User: The target is a phosphoribulokinase/uridine kinase domain-containing protein from Nostocales.

Target sequence: MSDTRSSVIETIADTLIERAVALPSRVLRVAVTGITASGKSTLAQEVEQTLAKRGRSCINIAVDDFHNPRSLRHRRGRESAEGYYFDAYNYPLLIKLVLAPLGSGGNLVYQARGFDLETDALLEDEPKKANPGDIFLFAASFLLRPELVSYFDYRIYVDTDFEVAEQRGVNRDAAQLGSRENALHLYRQRYHAAQRIYFAQSNPVQHADALVKNNNLEEPILFFRAYH

Starting nanobody, numbered sequentially along the chain: QVQLQESGGGLVQPGGSLRLSCAASGDISSINAVGWYRQAPGHQRELVAVKFSDGTTFYTESVKGRFTISRDNARKMVYLQMNSLKPEDTAVYYCNAARWSRGGSISNGEHYWGQGTQVTVSS

The two are predicted to dock like this:
Amino acid sequence: MSDTRSSVIETIADTLIERAVALPSRVLRVAVTGITASGKSTLAQEVEQTLAKRGRSCINIAVDDFHNPRSLRHRRGRESAEGYYFDAYNYPLLIKLVLAPLGSGGNLVYQARGFDLETDALLEDEPKKANPGDIFLFAASFLLRPELVSYFDYRIYVDTDFEVAEQRGVNRDAAQLGSRENALHLYRQRYHAAQRIYFAQSNPVQHADALVKNNNLEEPILFFRAYH
Amino acid sequence: QVQLQESGGGLVQPGGSLRLSCAASGDISSINAVGWYRQAPGHQRELVAVKFSDGTTFYTESVKGRFTISRDNARKMVYLQMNSLKPEDTAVYYCNAARWSRGGSISNGEHYWGQGTQVTVSS
């Protein structure tokens, strides 16, 4: 990690700690979102590691553990952009098991996982109790959609240009997807096409509290929303 | 098409203030965001401040609390008020406008640029 990237991660951690302290008796629910292959999951892991080094409790919730069954998520076709945006994830389950229990009026008892992709079935995970002051990170592509945006206490948008994310994603996923050509096809037809549906629905960048320009991984740029 | 022309740059001592102006012409009714970028010698051009048409505004950490972007739609002007200037703020400053259709965003929009105005902060 470069000194510049490390400084950005440290500043994000400072900000999250300040926000968590401002919410006595509650936890902080943090969205880390961006387009597919933007680097949002890596950023969330770096923030989590930095918070851990500072002795702060941080829980990273894997939104991939809240998928819909294969029959539902592929019902519009395996390459459908609409299928990816509307059908892939079980957002009502994520709200029920995690977001609502951790919110205002909740009992702080949550389940970190709700669905197992390998068995293609709902998962009964062990209930866990969060403590006041805990920081929860959620890294996923569509977190600022209308039905979710109000559940997050702080929203970070990882801003990576489509062309940059496409190249990173193709390089990362080519073997799993069979070839670079297959990976490129899915990024253009499904993954990033779904982002355009999302942008038309909600303008997610404008709902963020902070932006991270992540085109150069060694020199990210951090922006903060101005409030009046 | 949108044309942008900056003015208001110059030489100022550390701690001083400058106000940059950007006159816009052409079809500005379709602009979704306006912004200011800067480029120091040997560095890449970086975004400093952005203001979306709904009023949402972001600043880089290094200028937050010191710089203010504003927009006067009636006069077709964009401003950057720069206070508490530091030597690190020395750069050519560019006005930017961006537009996109429904389903687009600033990252994949069409961007229009001014020619730039020099700001030099030195003792």

Model: All structures and outcomes here are computed predictions, with no binding measured.

User: The binder's F58, in CDR2, rests against target A208, L211, F223, F224 and R225, while S107, in CDR3, grazes target D159, D161 and F162. Would F58M+S107W bind better or worse than the starting parent?

Model: Far worse, by prediction, with no reliable placement on the target. Losing the aromatic ring or crowding position 107 could each be responsible.

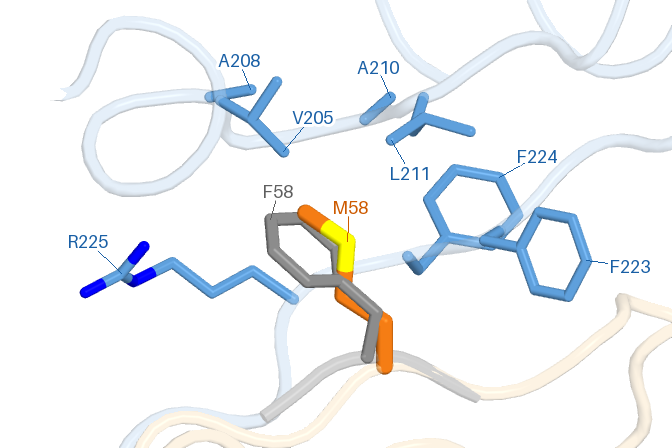
F58M amid target residues including L211, F223 and R225, with the old side chain gray, the new orange and the target blue. Each close-up shows one of several predicted models, with close polar atoms joined by dashes; the text goes by what most predictions agree on, which may be fewer bonds.

User: In CDR3, R102 leans on target A200. Does R102D+S107I help or hurt?

Model: It hurts predicted binding badly, leaving no dependable pose. The charge reversal may be unfavorable, or isoleucine may suit the target's nearby aspartates poorly.

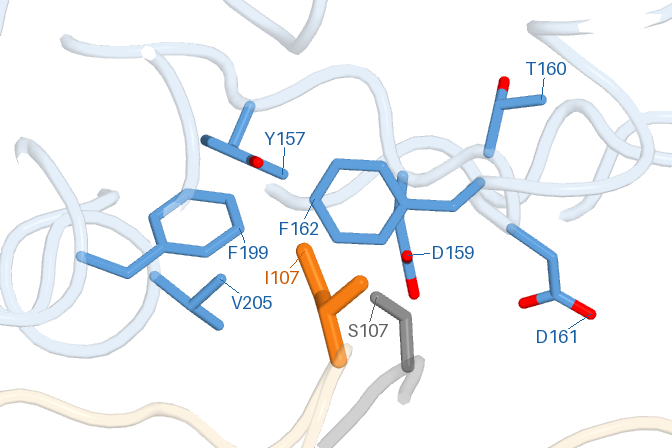
S107I near target D159, D161 and F162.

User: Binder S105 lies against target F199. Tighter or looser binding after S105L+S107R?

Model: Much looser, as modelled, and the pose is uncertain. Arginine could in principle pair with the target's aspartates, but two larger side chains may not fit here.

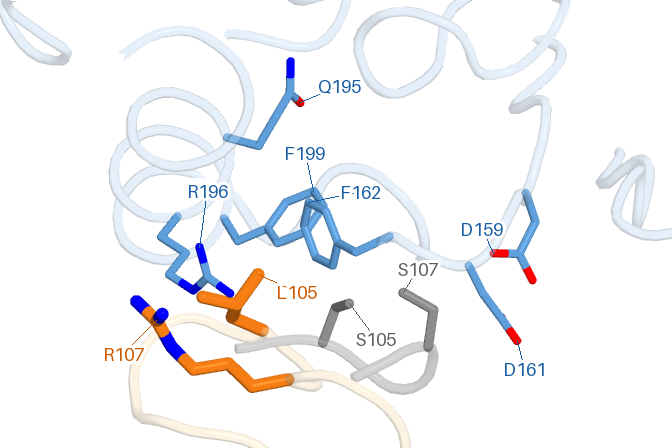
S105L+S107R overlaid on the parent's pose, near target D159, D161 and F199.

User: Binder G103 brushes target R196, F199 and A200. Would F58V+G103I bind better or worse than the parent?

Model: Far worse in the prediction, with no convincing complex. Valine probably cannot span the ring's patch, and isoleucine may restrict a loop that needs glycine's flexibility.

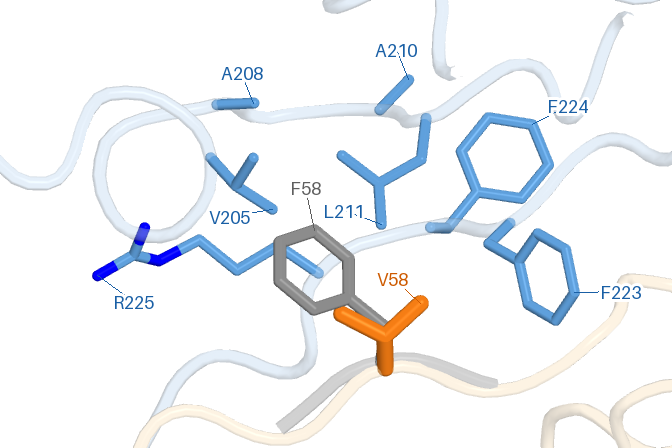
F58V overlaid on the parent's pose, near target L211, F223 and R225.

User: Binder T56 sits against target Q206, and G104 just reaches target F199. Does T56H+G104W help or hurt?

Model: It is predicted to hurt greatly. No trustworthy pose emerges, so crowding by either new ring is only a guess.

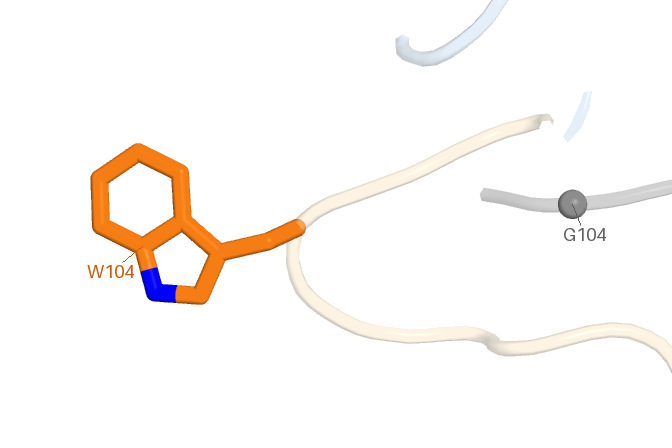
G104W overlaid on the parent's pose, with no target residue close enough to draw.

User: Binder N108 contacts target F162. Tighter or looser after F58Y+N108Q?

Model: Much looser, by prediction, with no settled placement despite two conservative mutations. Tyrosine's hydroxyl may be unwelcome in a largely nonpolar patch, though the longer glutamine could also be at fault.

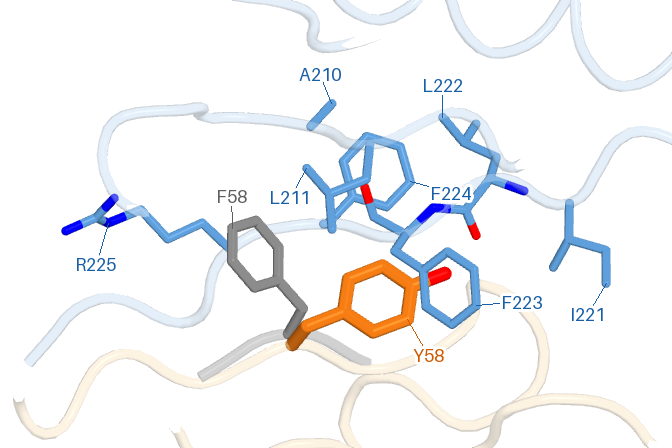
F58Y overlaid on the parent's pose, near target L211, F223 and F224.

User: Binder F52 touches target Q206, while Y59 forms a backbone hydrogen bond with target F224 and rests on A226. Would F52G+Y59W bind better or worse?

Model: Far worse, as computed, without a reliable pose. Glycine removes a packing side chain, and tryptophan might disturb the backbone pairing.

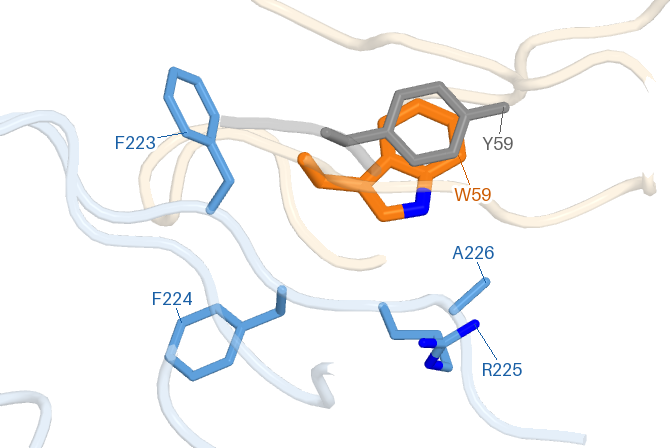
Y59W beside target F223 through A226.

User: Binder D54 hydrogen-bonds to target Q206. Does D54R+G104A help or hurt?

Model: It hurts modelled binding severely, and the contacts become uncertain. Arginine probably cannot replace aspartate as a hydrogen-bond acceptor, and alanine may constrain CDR3.

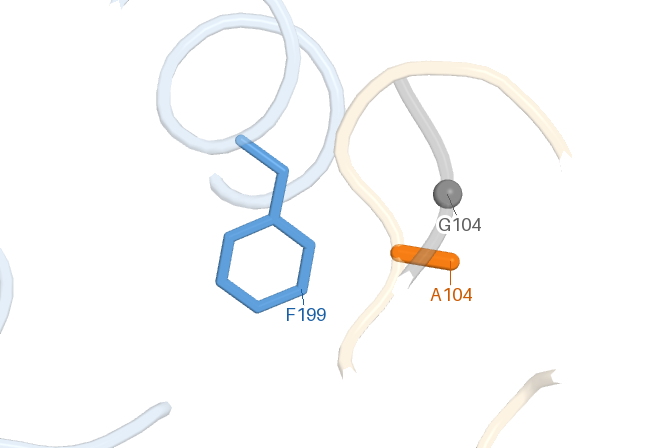
G104A overlaid on the parent's pose, near target F199.

User: Binder R102 meets target A200, whereas I106 has no consistent target contact. Tighter or looser after R102G+I106L?

Model: Tighter, the prediction says, and this variant becomes the parent. G102 only grazes target A200, and L106 still lacks a steady partner. The contacts don't explain the gain, though the loop may settle more comfortably.

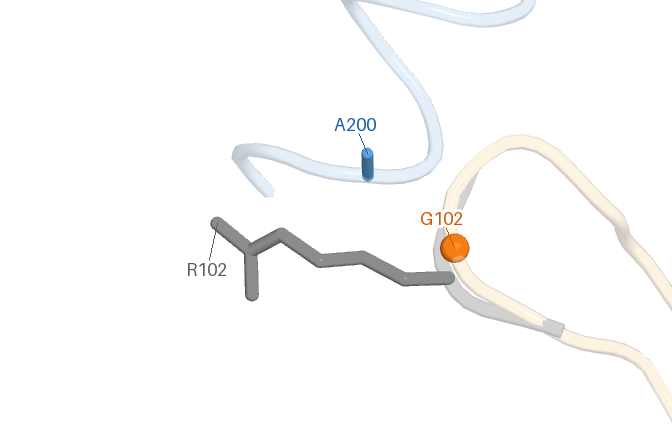
R102G beside target A200.

User: In this parent, T56 touches target Q206 and hydrogen-bonds to R225. Binder T57 lies against target A226, their backbones hydrogen-bonded. Would T56V+T57E bind better or worse?

Model: Better than the parent, as modelled, so both mutations carry forward. V56 gives up the hydrogen bond but packs against target Q206 and R225. E57 keeps the backbone bond and adds a hydrogen bond to target H228. Valine's nonpolar surface, glutamate's reach or both may account for the gain.

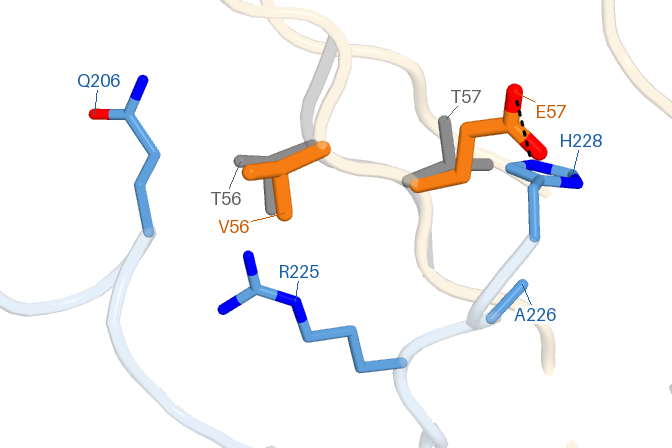
T56V+T57E with target Q206, R225, A226 and H228.

User: Binder D54 still bonds to target Q206, and G103 skims target R196, F199 and A200. Does D54E+G103L help or hurt?

Model: It hurts predicted binding greatly. E54 bonds to target N203 instead, and L103 presses against target F162 and R196. Binder E61 and S107 gain hydrogen bonds to target T11 and D161 respectively, but S105 loses its packing against target F199. The new contacts apparently cannot repay the losses or possible loop strain.

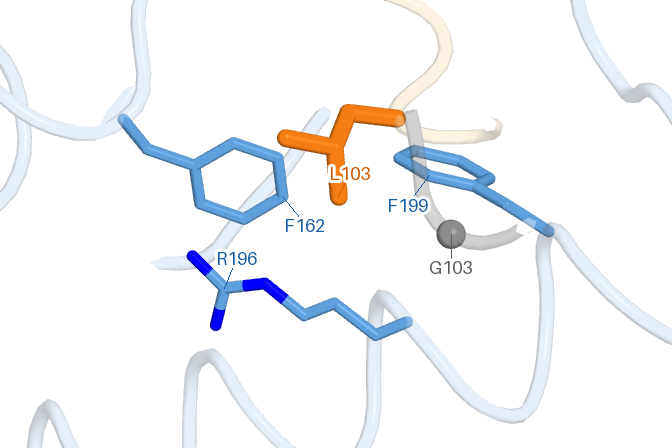
G103L near target F162, R196 and F199, with the parent overlaid on the new pose.

User: Binder E57 bonds to target A226 and H228, while S107 now brushes target D159, D161 and K213. Tighter or looser after E57D+S107A?

Model: Much looser in the model, with no dependable pose. Aspartate keeps the charge but may fall short of target H228, and losing serine's hydroxyl could matter too.

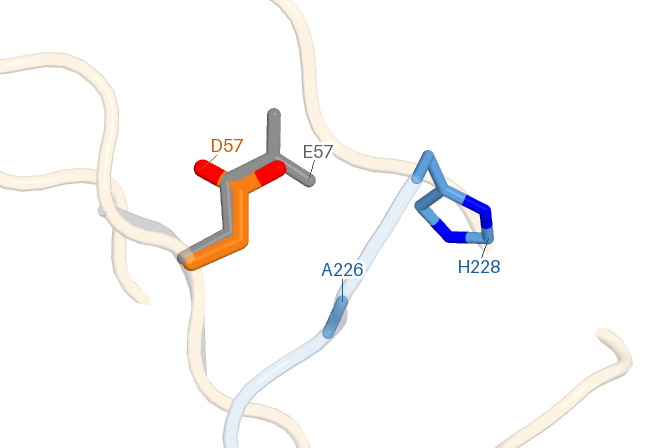
E57D beside target A226 and H228.

User: Binder V56 contacts target Q206 and R225, and Y59 pairs with the backbone of target F224. Would V56A+Y59P bind better or worse?

Model: Far worse, by prediction, and no clear placement remains. Proline lacks a backbone NH and probably disrupts the pairing, while alanine offers less packing surface.

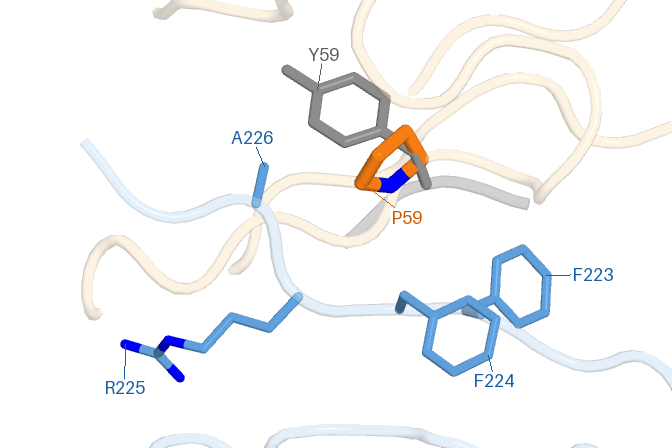
Y59P beside target F223 through A226.

User: Binder F52 and S105 rest on target Q206 and F199 respectively. Does F52L+S105T help or hurt?

Model: It is predicted to hurt badly. Both new residues keep those partners, binder T105 and S107 gain hydrogen bonds to target D159, and N108 meets target D161. Binder V56 loses its packing against target Q206, but the contacts hardly explain so large a drop.

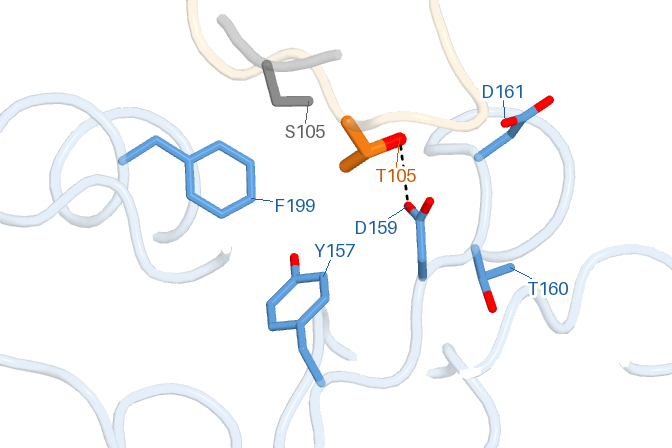
S105T near target D159, D161 and F199.

User: Binder G104 grazes target F199, and N108 now only skims target F162 and R196. Tighter or looser after G104E+N108S?

Model: Looser, as computed. E104 lies against target F162 and F199 and makes a backbone hydrogen bond to Y157, while S108 has no steady contact. Despite further gains at target V205 and T11, binder F58 loses target A210 and S105 loses target F199. Glutamate may displace useful packing, though its effect isn't isolated.

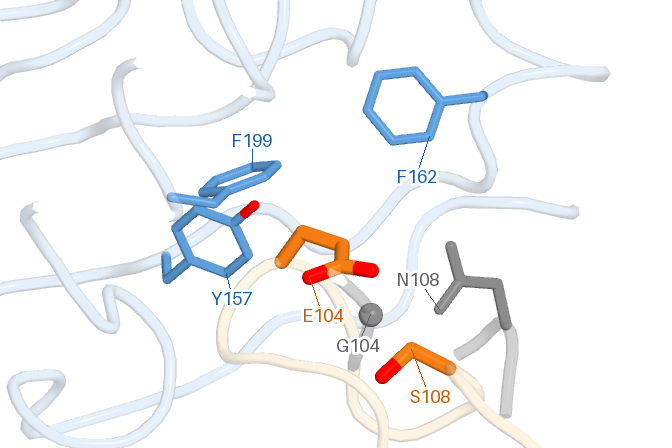
G104E+N108S near target Y157, F162 and F199, with the parent overlaid on the new pose.

User: The parent's F52 touches target Q206, and its F58 covers target A208, A210, L211, F223, F224 and R225. Would F52I+F58L bind better or worse?

Model: Worse, in the prediction. I52 keeps its partner, but L58 retains only target F223 and R225. CDR3 gains contacts with target V205, Y157 and D159, while S105 loses target F199. Leucine seems a poor substitute for the broad, flat ring, although either mutation may contribute.

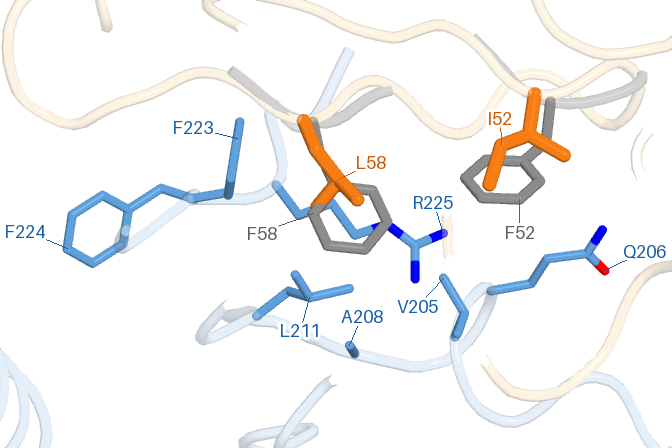
F52I+F58L with target Q206, L211, F223 and R225.

User: With binder F52 on target Q206 and S107 lightly touching target D159, D161 and K213, does F52S+S107Q help or hurt?

Model: It hurts modelled binding severely. S52 scarcely reaches target Q206, and Q107 only brushes target K213. Binder D54 loses its bond to target Q206, and packing is lost at target A210 and F199, despite new CDR3 contacts with target D159 and L211. The F52 ring may help hold CDR2 in position.

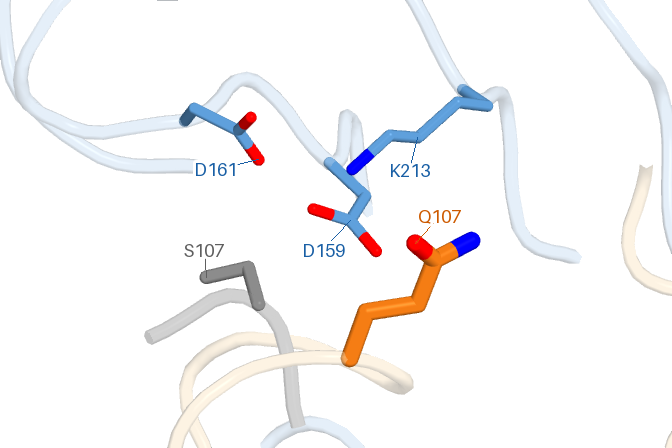
S107Q near target D159, D161 and K213.

User: Which design is best overall?

Model: The one carrying T56V+T57E+R102G+I106L, which has a confidently modelled interface and is predicted to bind better than the start.

Its sequence: QVQLQESGGGLVQPGGSLRLSCAASGDISSINAVGWYRQAPGHQRELVAVKFSDGVEFYTESVKGRFTISRDNARKMVYLQMNSLKPEDTAVYYCNAARWSGGGSLSNGEHYWGQGTQVTVSS

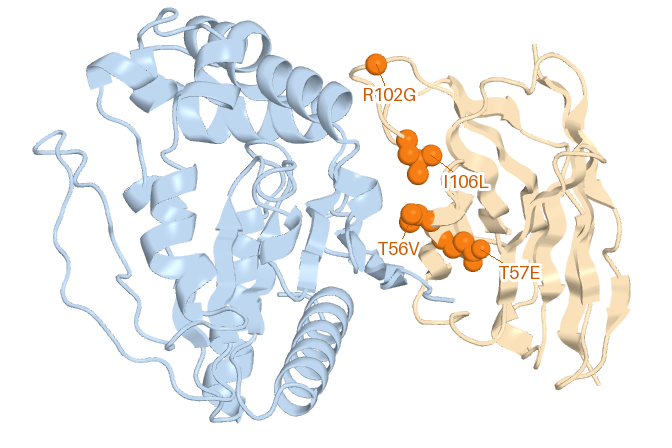
The whole final complex, target pale blue and binder pale orange, with side chains that differ from the start as orange spheres.

User: What does this target want from a binder?

Model: The predictions favor backbone pairing along the target's C-terminal strand and adjoining loop, with binder E57, Y59 and E61 bonding to target A226, F224 and L222 respectively. Framework L47, T60 and K64 add packing against target F223 and F224.

Among binder side chains, they favor phenylalanine at 58 for the broad, largely nonpolar patch, and phenylalanine at 52 with aspartate at 54 around target Q206. Compact, nonpolar valine at 56 does well together with a glutamate at 57 long enough to reach target H228. In CDR3, they favor G102 with L106, glycines at 103 and 104, a small serine at 105 against target F199, and another at 107.

They argue against replacing F52, D54 or F58, shortening E57, putting proline at 59, or adding bulk at 103 to 105 or 107, even when new contacts appear. Because the mutations all come in pairs, each single-position preference remains an inference.